# Fitting a helical minibinder to a MarR-type protein

The surface this binder covers is built from several helices and a short loop. It offers a hydrophobic patch, a loop phenylalanine and a scattering of charged side chains, and it belongs to an HTH marR-type domain-containing protein from Saccharospirillum.

Target sequence: MHEHRIGYLIKGVQQAIRHRMDDELRHLNLSTSQYAALSALERSDRLSNAEMARACFVTPQTMQQLVKGLEREDWIERCPHPEHGRIIQTRLTASGRAVLDQAHRLVDAIEEAMVEGLSEQERDRLATDLKRCQSNLGHHRSV

The binder has 70 residues and contacts the target through two helices.

Starting sequence: EESLADILEDMQDEAEERYDRFQDQIDEVDDDPDESDEERAARREALLAEMEAFMEEMTFDYVLLVRSER

A model of the two together, with the target as the first chain:
Amino acid sequence: MHEHRIGYLIKGVQQAIRHRMDDELRHLNLSTSQYAALSALERSDRLSNAEMARACFVTPQTMQQLVKGLEREDWIERCPHPEHGRIIQTRLTASGRAVLDQAHRLVDAIEEAMVEGLSEQERDRLATDLKRCQSNLGHHRSV
Amino acid sequence: EESLADILEDMQDEAEERYDRFQDQIDEVDDDPDESDEERAARREALLAEMEAFMEEMTFDYVLLVRSER
């Protein structure tokens, strides 16, 4: 078995996080892409469709479908730009902020579940060692 | 160390570059005269699937990264 290979363990943890997040978000009727889009609007207040697609890493075609779904749920609303009438921006509604806050709590709970049983010192060391592994390979940080 | 904003901008630049490269590769499939229509369709489908998989990984990385700011 490959349980002593750190790279394989890292892959396993990443896959477990993804699975857990997709499952938990589904209980809120959210896809990960929808969660990403709502998170982008929280960070930037108002975005055009093109800006939102860039911010949450979806194709323009996917964003077009995503916006329709989010609007149908009343989680976003369209707001014409007051000075550039051809530009349509999108922002969170109150219900969109509420579901986003619920999603944030679920995602934060995944982190806590992952490190359950580790002391604060052990968590700090794990983080330091993973950053060192990244630095040893000379790639940018994404963990 | 880079700020979150710097990291996100780098990720956005990478995604745009890769998306553009995929689009170029897909356009080149239609330009190859030595392949059958079936071969072109298969290559196009494979490139589209690869592009979608890449974008989904970037979205996943994004949602984890923005929560790490906490």
């Amino acid at each position: 078995m490959h349980e002593h290979r750190i790279g394989y363990l890292i892959k396993g943890v990443q896959q477990a996080i993804r699975h857990r997040m997709d499952d938990e978000l589904r209980h809120l009727n959210l896809s990960t892409s929808q969660y990403a889009a709502l998170s982008a609007l929280e960070r930037s207040d108002r975005l055009s469709n093109a800006e939102m697609a860039r911010a949450c890493f979806v194709t323009p075609q996917t964003m077009q479908q995503l916006v329709k779904g989010l609007e149908r749920e009343d989680w976003i609303e369209r707001c014409p730009h007051p000075e550039h009438g051809r530009i349509i921006q999108t922002r969170l509604t109150a219900s969109g902020r509420a579901v986003l806050d619920q999603a944030h709590r679920l995602v934060d709970a995944i982190e806590e579940a992952m490190v359950e049983g580790l002391s604060e010192q052990e968590r700090d060391r794990l983080a330091t060692d993973l950053k060192r592994c990244q630095s040893n390979l000379g790639h940018h940080r994404s963990v | 160390e880079e700020s979150l904003a710097d990291i996100l901008e780098d990720m956005q630049d990478e995604a745009e570059e890769r998306y553009d490269r995929f689009q170029d590769q897909i356009d080149e499939v239609d330009d190859d005269p030595d392949e059958s229509d079936e071969e072109r369709a298969a290559r196009r489908e494979a490139l589209l699937a690869e592009m979608e998989a890449f974008m989904e990984e970037m979205t996943f990385d994004y949602v984890l990264l923005v929560r790490s700011e906490r």

Every structure and binding outcome here comes from computation, not experiment. Each variant adds substitutions to the reference, the best design so far, and is compared with it. Substituted positions always belong to the binder.

## Variant 1

The substitutions are M to V at position 11, E to D at 56 and Y to A at 62. M11 touches target F57, E56 grazes target R18, and Y62 contacts target A36, A40 and F57.

Predicted binding is much weaker. A62 keeps only F57, losing a hydrogen bond to A40's backbone, while V11 and D56 retain their partners. Lost packing may contribute, but no substitution is isolated.

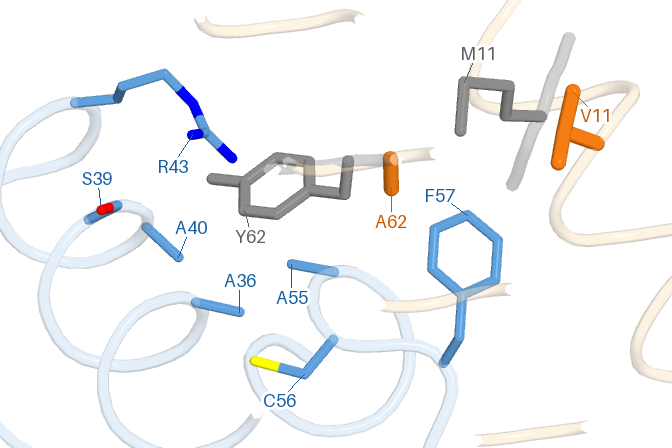
Y to A at 62 and M to V at 11 near target A36, A40 and F57, with old side chains gray, new ones orange and target residues blue. Only one of the repeated predictions is pictured each time, with dashes for its possible hydrogen bonds; only those that persist from model to model count as bonds in the text.

## Variant 2

This variant changes M to F at position 11, T to W at 59 and L to F at 64. The originals touch target F57, T32 and I17, respectively.

The modelled interface deteriorates sharply. Yet W59 adds target S33, A36 and V58, and F64 adds target M21 and V107. Three bulky rings may disturb the fit despite touching more.

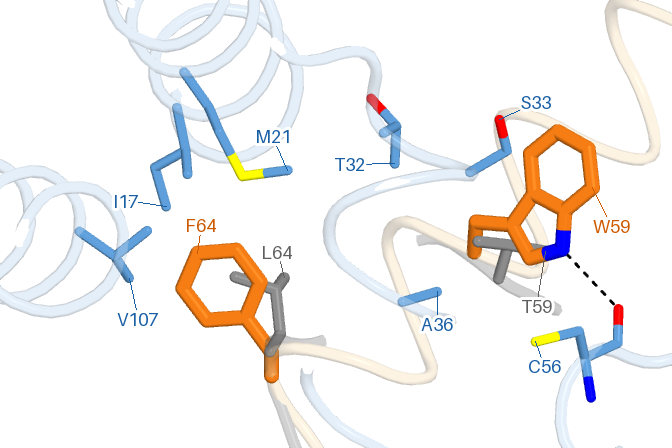
T to W at 59 and L to F at 64, with target I17, M21, T32 and S33.

## Variant 3

Next come L to H at position 8, D to R at 10 and E to D at 57. L8 skims target R43 and F57, D10 has no stable partner, and E57 forms a salt bridge with target R18.

Predicted binding is stronger, and all three substitutions enter the reference. H8 rests against target A55 and F57 and hydrogen-bonds to A55's backbone, plausibly anchoring the first helix. D57 keeps the bridge, and R10 stays free.

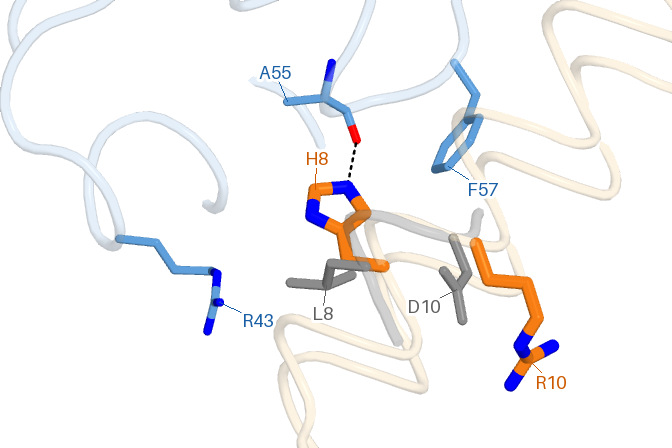
L to H at 8 and D to R at 10, with target R43, A55 and F57.

## Variant 4

L to Y at position 4 accompanies D to S at 57. L4 touches target R43, and D57 pairs with target R18.

Predicted binding is essentially unchanged, so the reference stays. Y4 adds a hydrogen bond to R43 while S57 loses the salt bridge, perhaps an even trade.

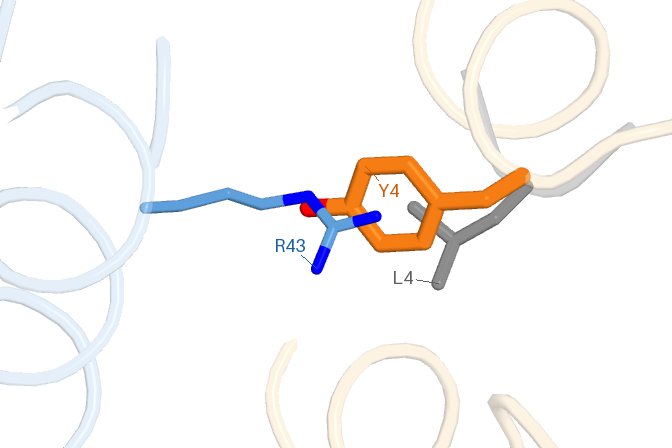
L to Y at 4 beside target R43.

## Variant 5

The substitutions are Q to A at position 12, T to I at 59 and Y to A at 62. Q12 hydrogen-bonds to the target backbone at R54, as binder T59 does at C56 and F57. Y62 lies against target A36, A40, C56 and F57.

The modelled interface improves, making this the reference. I59 contacts target T32, S33 and V58, both alanines touch F57, and binder Y19 gains a hydrogen bond to F57's backbone. Nonpolar packing may compensate for the lost bonds. A62 also appears in variant 1, so the accompanying substitutions seem to matter.

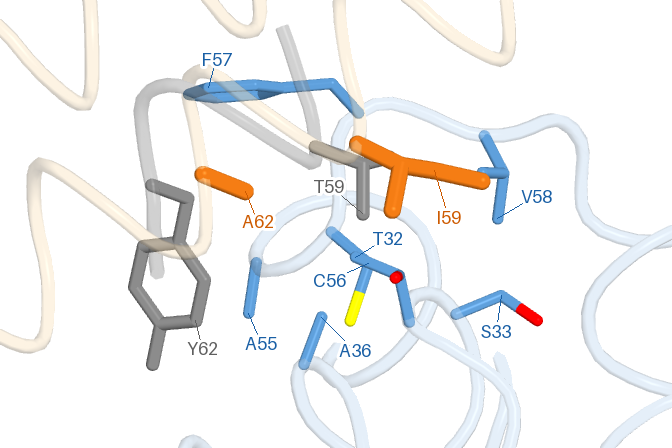
T to I at 59 and Y to A at 62, with target T32, S33, F57 and V58.

## Variant 6

Here E to Q at position 9 joins V to D at 63. E9 pairs with target R54, while V63 nestles among target M21, Y35 and A36.

The predicted effect is strongly negative, and the binder cannot be placed reliably. Burying a charge in that hydrophobic patch is a likely cause, though Q9 may contribute.

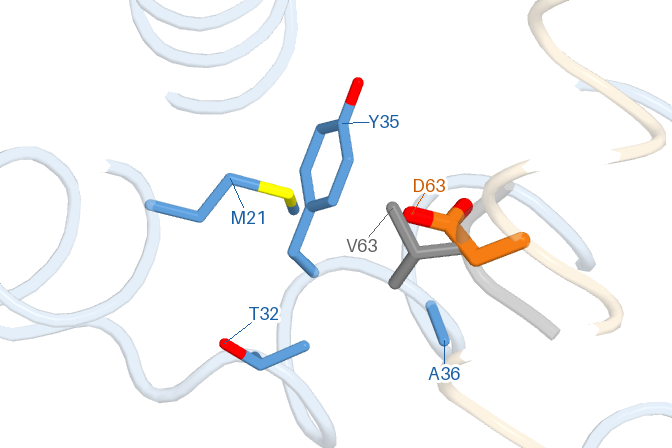
V to D at 63, with target M21, Y35 and A36.

## Variant 7

This variant makes A to S at position 12, A to G at 62 and L to I at 65. Both alanines touch target F57, which L65 only brushes.

It is predicted to bind more weakly. S12 gains a hydrogen bond to target R54's backbone, but G62 scarcely reaches F57 and I65 has no lasting contact. Glycine may cost both packing and helix stability.

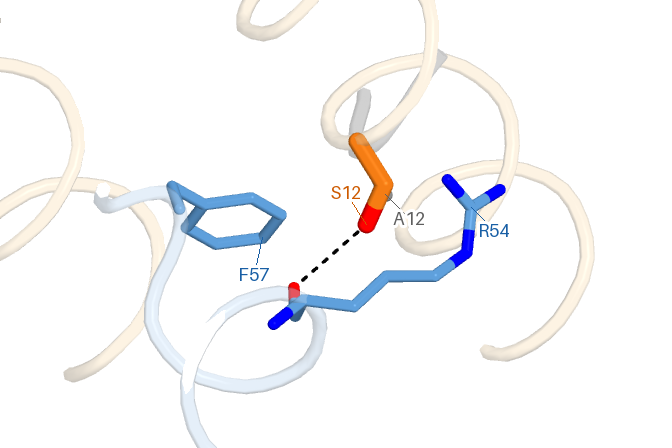
A to S at 12 beside target R54 and F57.

## Variant 8

The first helix receives D to E at position 6, E to Q at 16 and D to R at 24. Only E16 engages the target, through a salt bridge with R54.

The predicted effect is neutral, and the reference stands. None of the new residues holds a contact. The bridge may be dispensable because binder E9 and D13 also pair with R54.

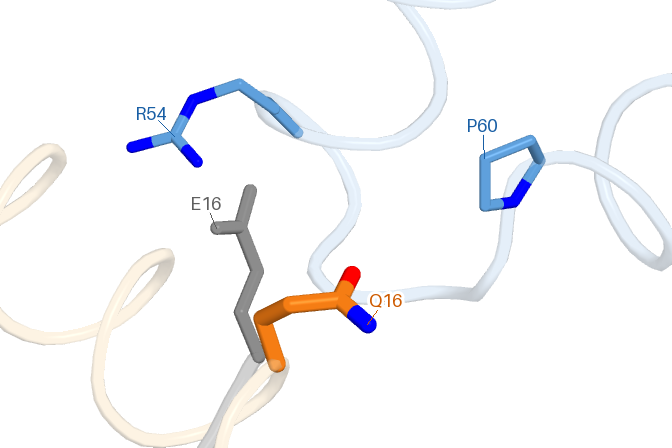
E to Q at 16, with target R54 and P60.

## Variant 9

Now come A to N at position 15, M to F at 58 and E to L at 69. A15 and M58 touch target F57, and E69 pairs with target R43.

Predicted binding is far weaker. The new residues keep those neighbours, but L69 cannot form a salt bridge, and binder E56 and R70 lose theirs too. Larger side chains may crowd F57.

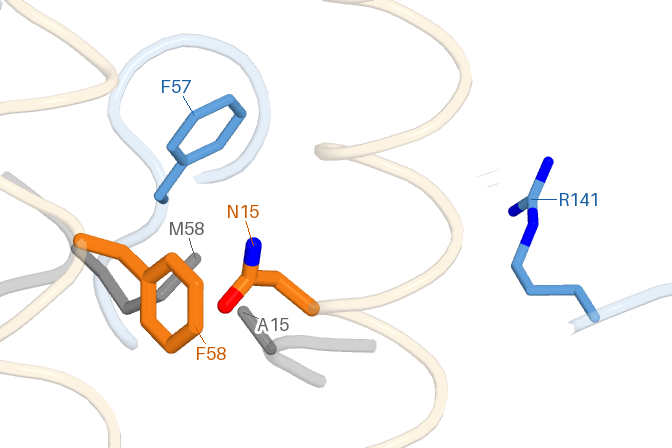
M to F at 58 and A to N at 15, with target F57 and R141.

## Variant 10

The substitutions are Y to W at position 19, I to L at 59 and E to A at 69. Y19 lines target F57, V58 and T59; I59 meets target T32, S33 and V58; E69 pairs with target R43.

Together they are expected to reduce affinity. W19 keeps its hydrogen bond but loses packing against F57, L59 loses T32, and A69 releases R43. These losses probably add up.

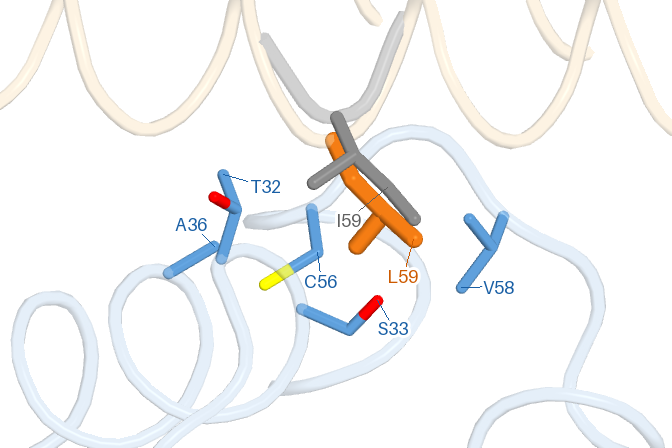
I to L at 59 among target T32, S33 and V58.

## Variant 11

Y to Q at position 19 and E to Q at 69 replace residues touching the target's F57 loop and R43, respectively.

The modelled interface deteriorates greatly. Q19 retains the backbone hydrogen bond but rests only against target T59, and Q69 loses R43. The bond alone apparently cannot replace the lost contacts.

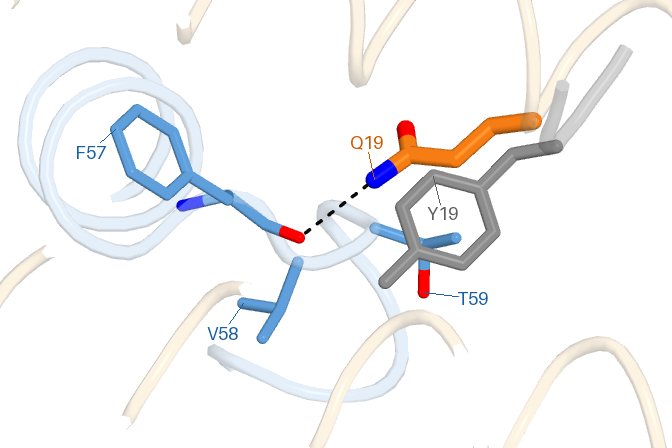
Y to Q at 19 beside target F57, V58 and T59.

## Variant 12

This variant combines E to K at position 14, M to L at 55 and R to K at 67. E14 has no regular partner, and M55 touches target V58 and T62. R67 hydrogen-bonds to target Y35 and bridges target D108 and E111.

It is predicted to bind much more weakly. K14 stays free and L55 keeps its neighbours. K67 gains a hydrogen bond to target H104 but loses Y35 and E111, suggesting that lysine cannot match arginine's broad, multi-donor tip.

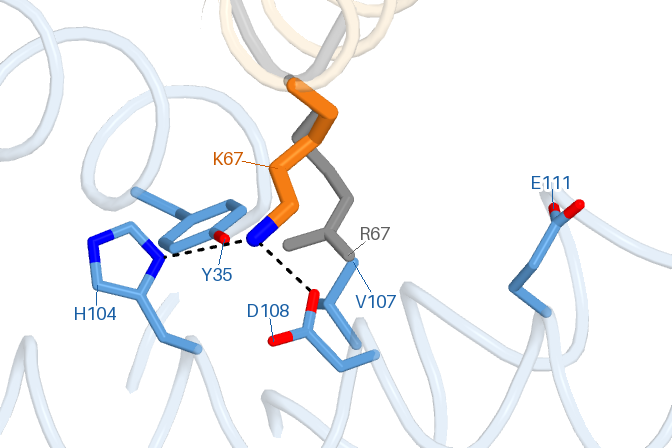
R to K at 67, with target Y35, H104, D108 and E111.

## Variant 13

A to I at position 12 comes with R to H at 70. A12 touches target F57, while the terminal R70 engages target E42 and H104.

The predicted effect is severely negative, with no trustworthy bound arrangement. Crowding at F57 or a lost salt bridge could be responsible, but there are no contacts to check.

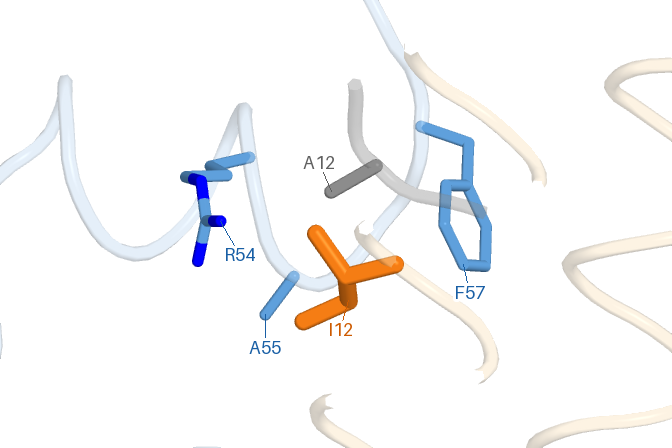
A to I at 12, with target R54, A55 and F57.

## Variant 14

Here the substitutions are Y to I at position 19, I to S at 59 and R to I at 67. Y19 holds the target's F57 loop, I59 touches target T32, S33 and V58, and R67 links target Y35, D108 and E111.

Affinity is expected to fall steeply. I19 loses F57, S59 keeps only S33, now with a hydrogen bond, and I67 touches just target V107. Thinning three anchors together probably explains it.

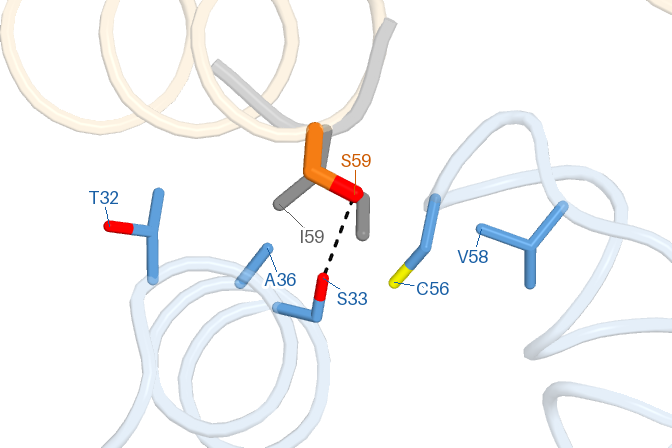
I to S at 59 among target T32, S33 and V58.

## Variant 15

This variant makes D to P at position 13, E to D at 56 and D to K at 57. D13 pairs with target R54, and the other two with target R18.

Predicted binding is weaker. All three salt bridges disappear. Proline may distort the first helix, and lysine brings a like charge toward R18.

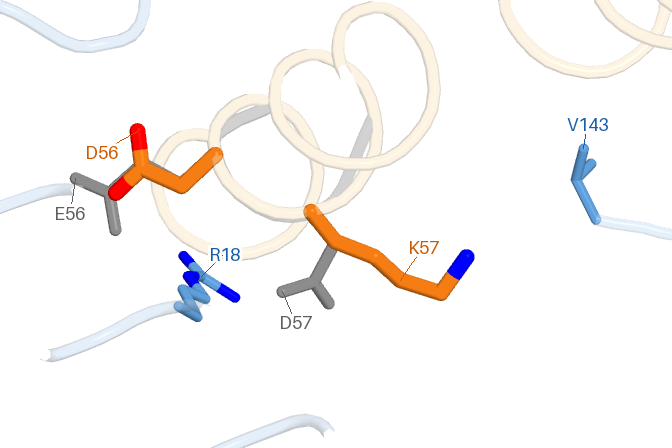
E to D at 56 and D to K at 57, with target R18 and V143.

## Variant 16

Next are D to E at position 13, M to V at 55 and L to Q at 65. D13 bridges to target R54, M55 touches target V58 and T62, and L65 grazes target F57.

The predicted effect is negative. All three replacements make only glancing contact. Valine may be too short to stand in for methionine, and it is less suited to helices.

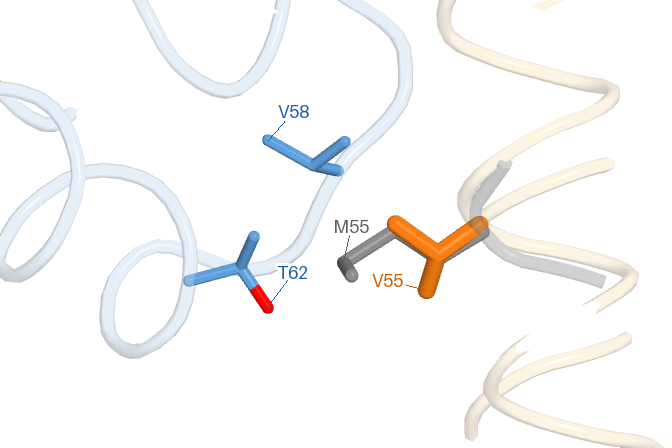
M to V at 55 beside target V58 and T62.

## Variant 17

D to I at position 61 accompanies E to M at 69. D61 brushes target Q14 and F57, while E69 lies against target R43 in a salt bridge.

This variant is predicted to bind more tightly and becomes the reference. I61 only skims F57, and M69 keeps the R43 packing without the bridge. Methionine may suit arginine's nonpolar stem, but the contacts do not clearly explain the gain.

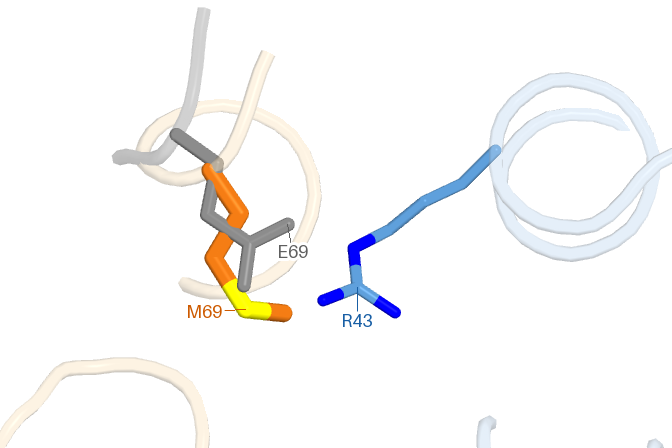
E to M at 69 beside target R43.

## What this target wants from a binder

Variant 17 is the best design overall, carrying forward the substitutions of variants 3 and 5. Its interface is confidently modelled, and predicted binding is much stronger than at the start.

Final sequence: EESLADIHERMADEAEERYDRFQDQIDEVDDDPDESDEERAARREALLAEMEAFMEDMIFIAVLLVRSMR

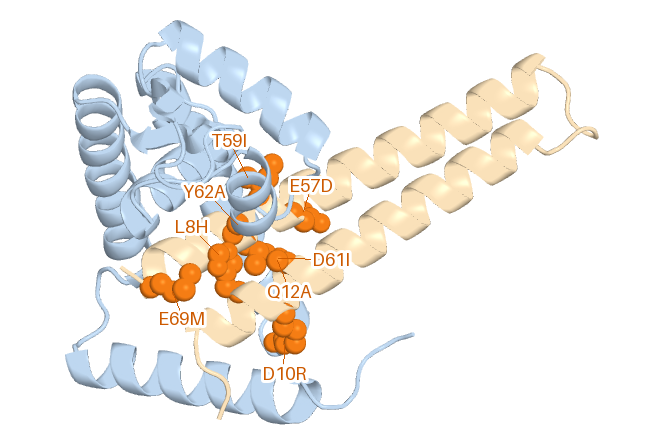
The final complex, with the target pale blue, the binder pale orange and side chains that differ from the start as orange spheres.

The predictions favor a close wrap around target F57, with H8 and Y19 supplying rings and backbone hydrogen bonds, methionines at binder positions 11 and 58, and alanines at 12, 15 and 62. They also favor a nonpolar stripe on the second helix: M55 and I59 against target V58, then F60 and V63 around target M21.

Charge matters selectively. The favored design keeps binder R67 facing target D108 and E111, binder R70 facing target E42, and acids opposite target R18 and R54. The salt bridges from binder positions 16 and 57 appear individually expendable, and position 69 accepts methionine.

The predictions discourage charge at binder position 63, added bulk at 12, 15 and 58, tryptophan or serine at 59, replacing Y19 or R67, and putting glycine or proline within the helices. Since substitutions always come in groups here, each single-position preference remains an inference.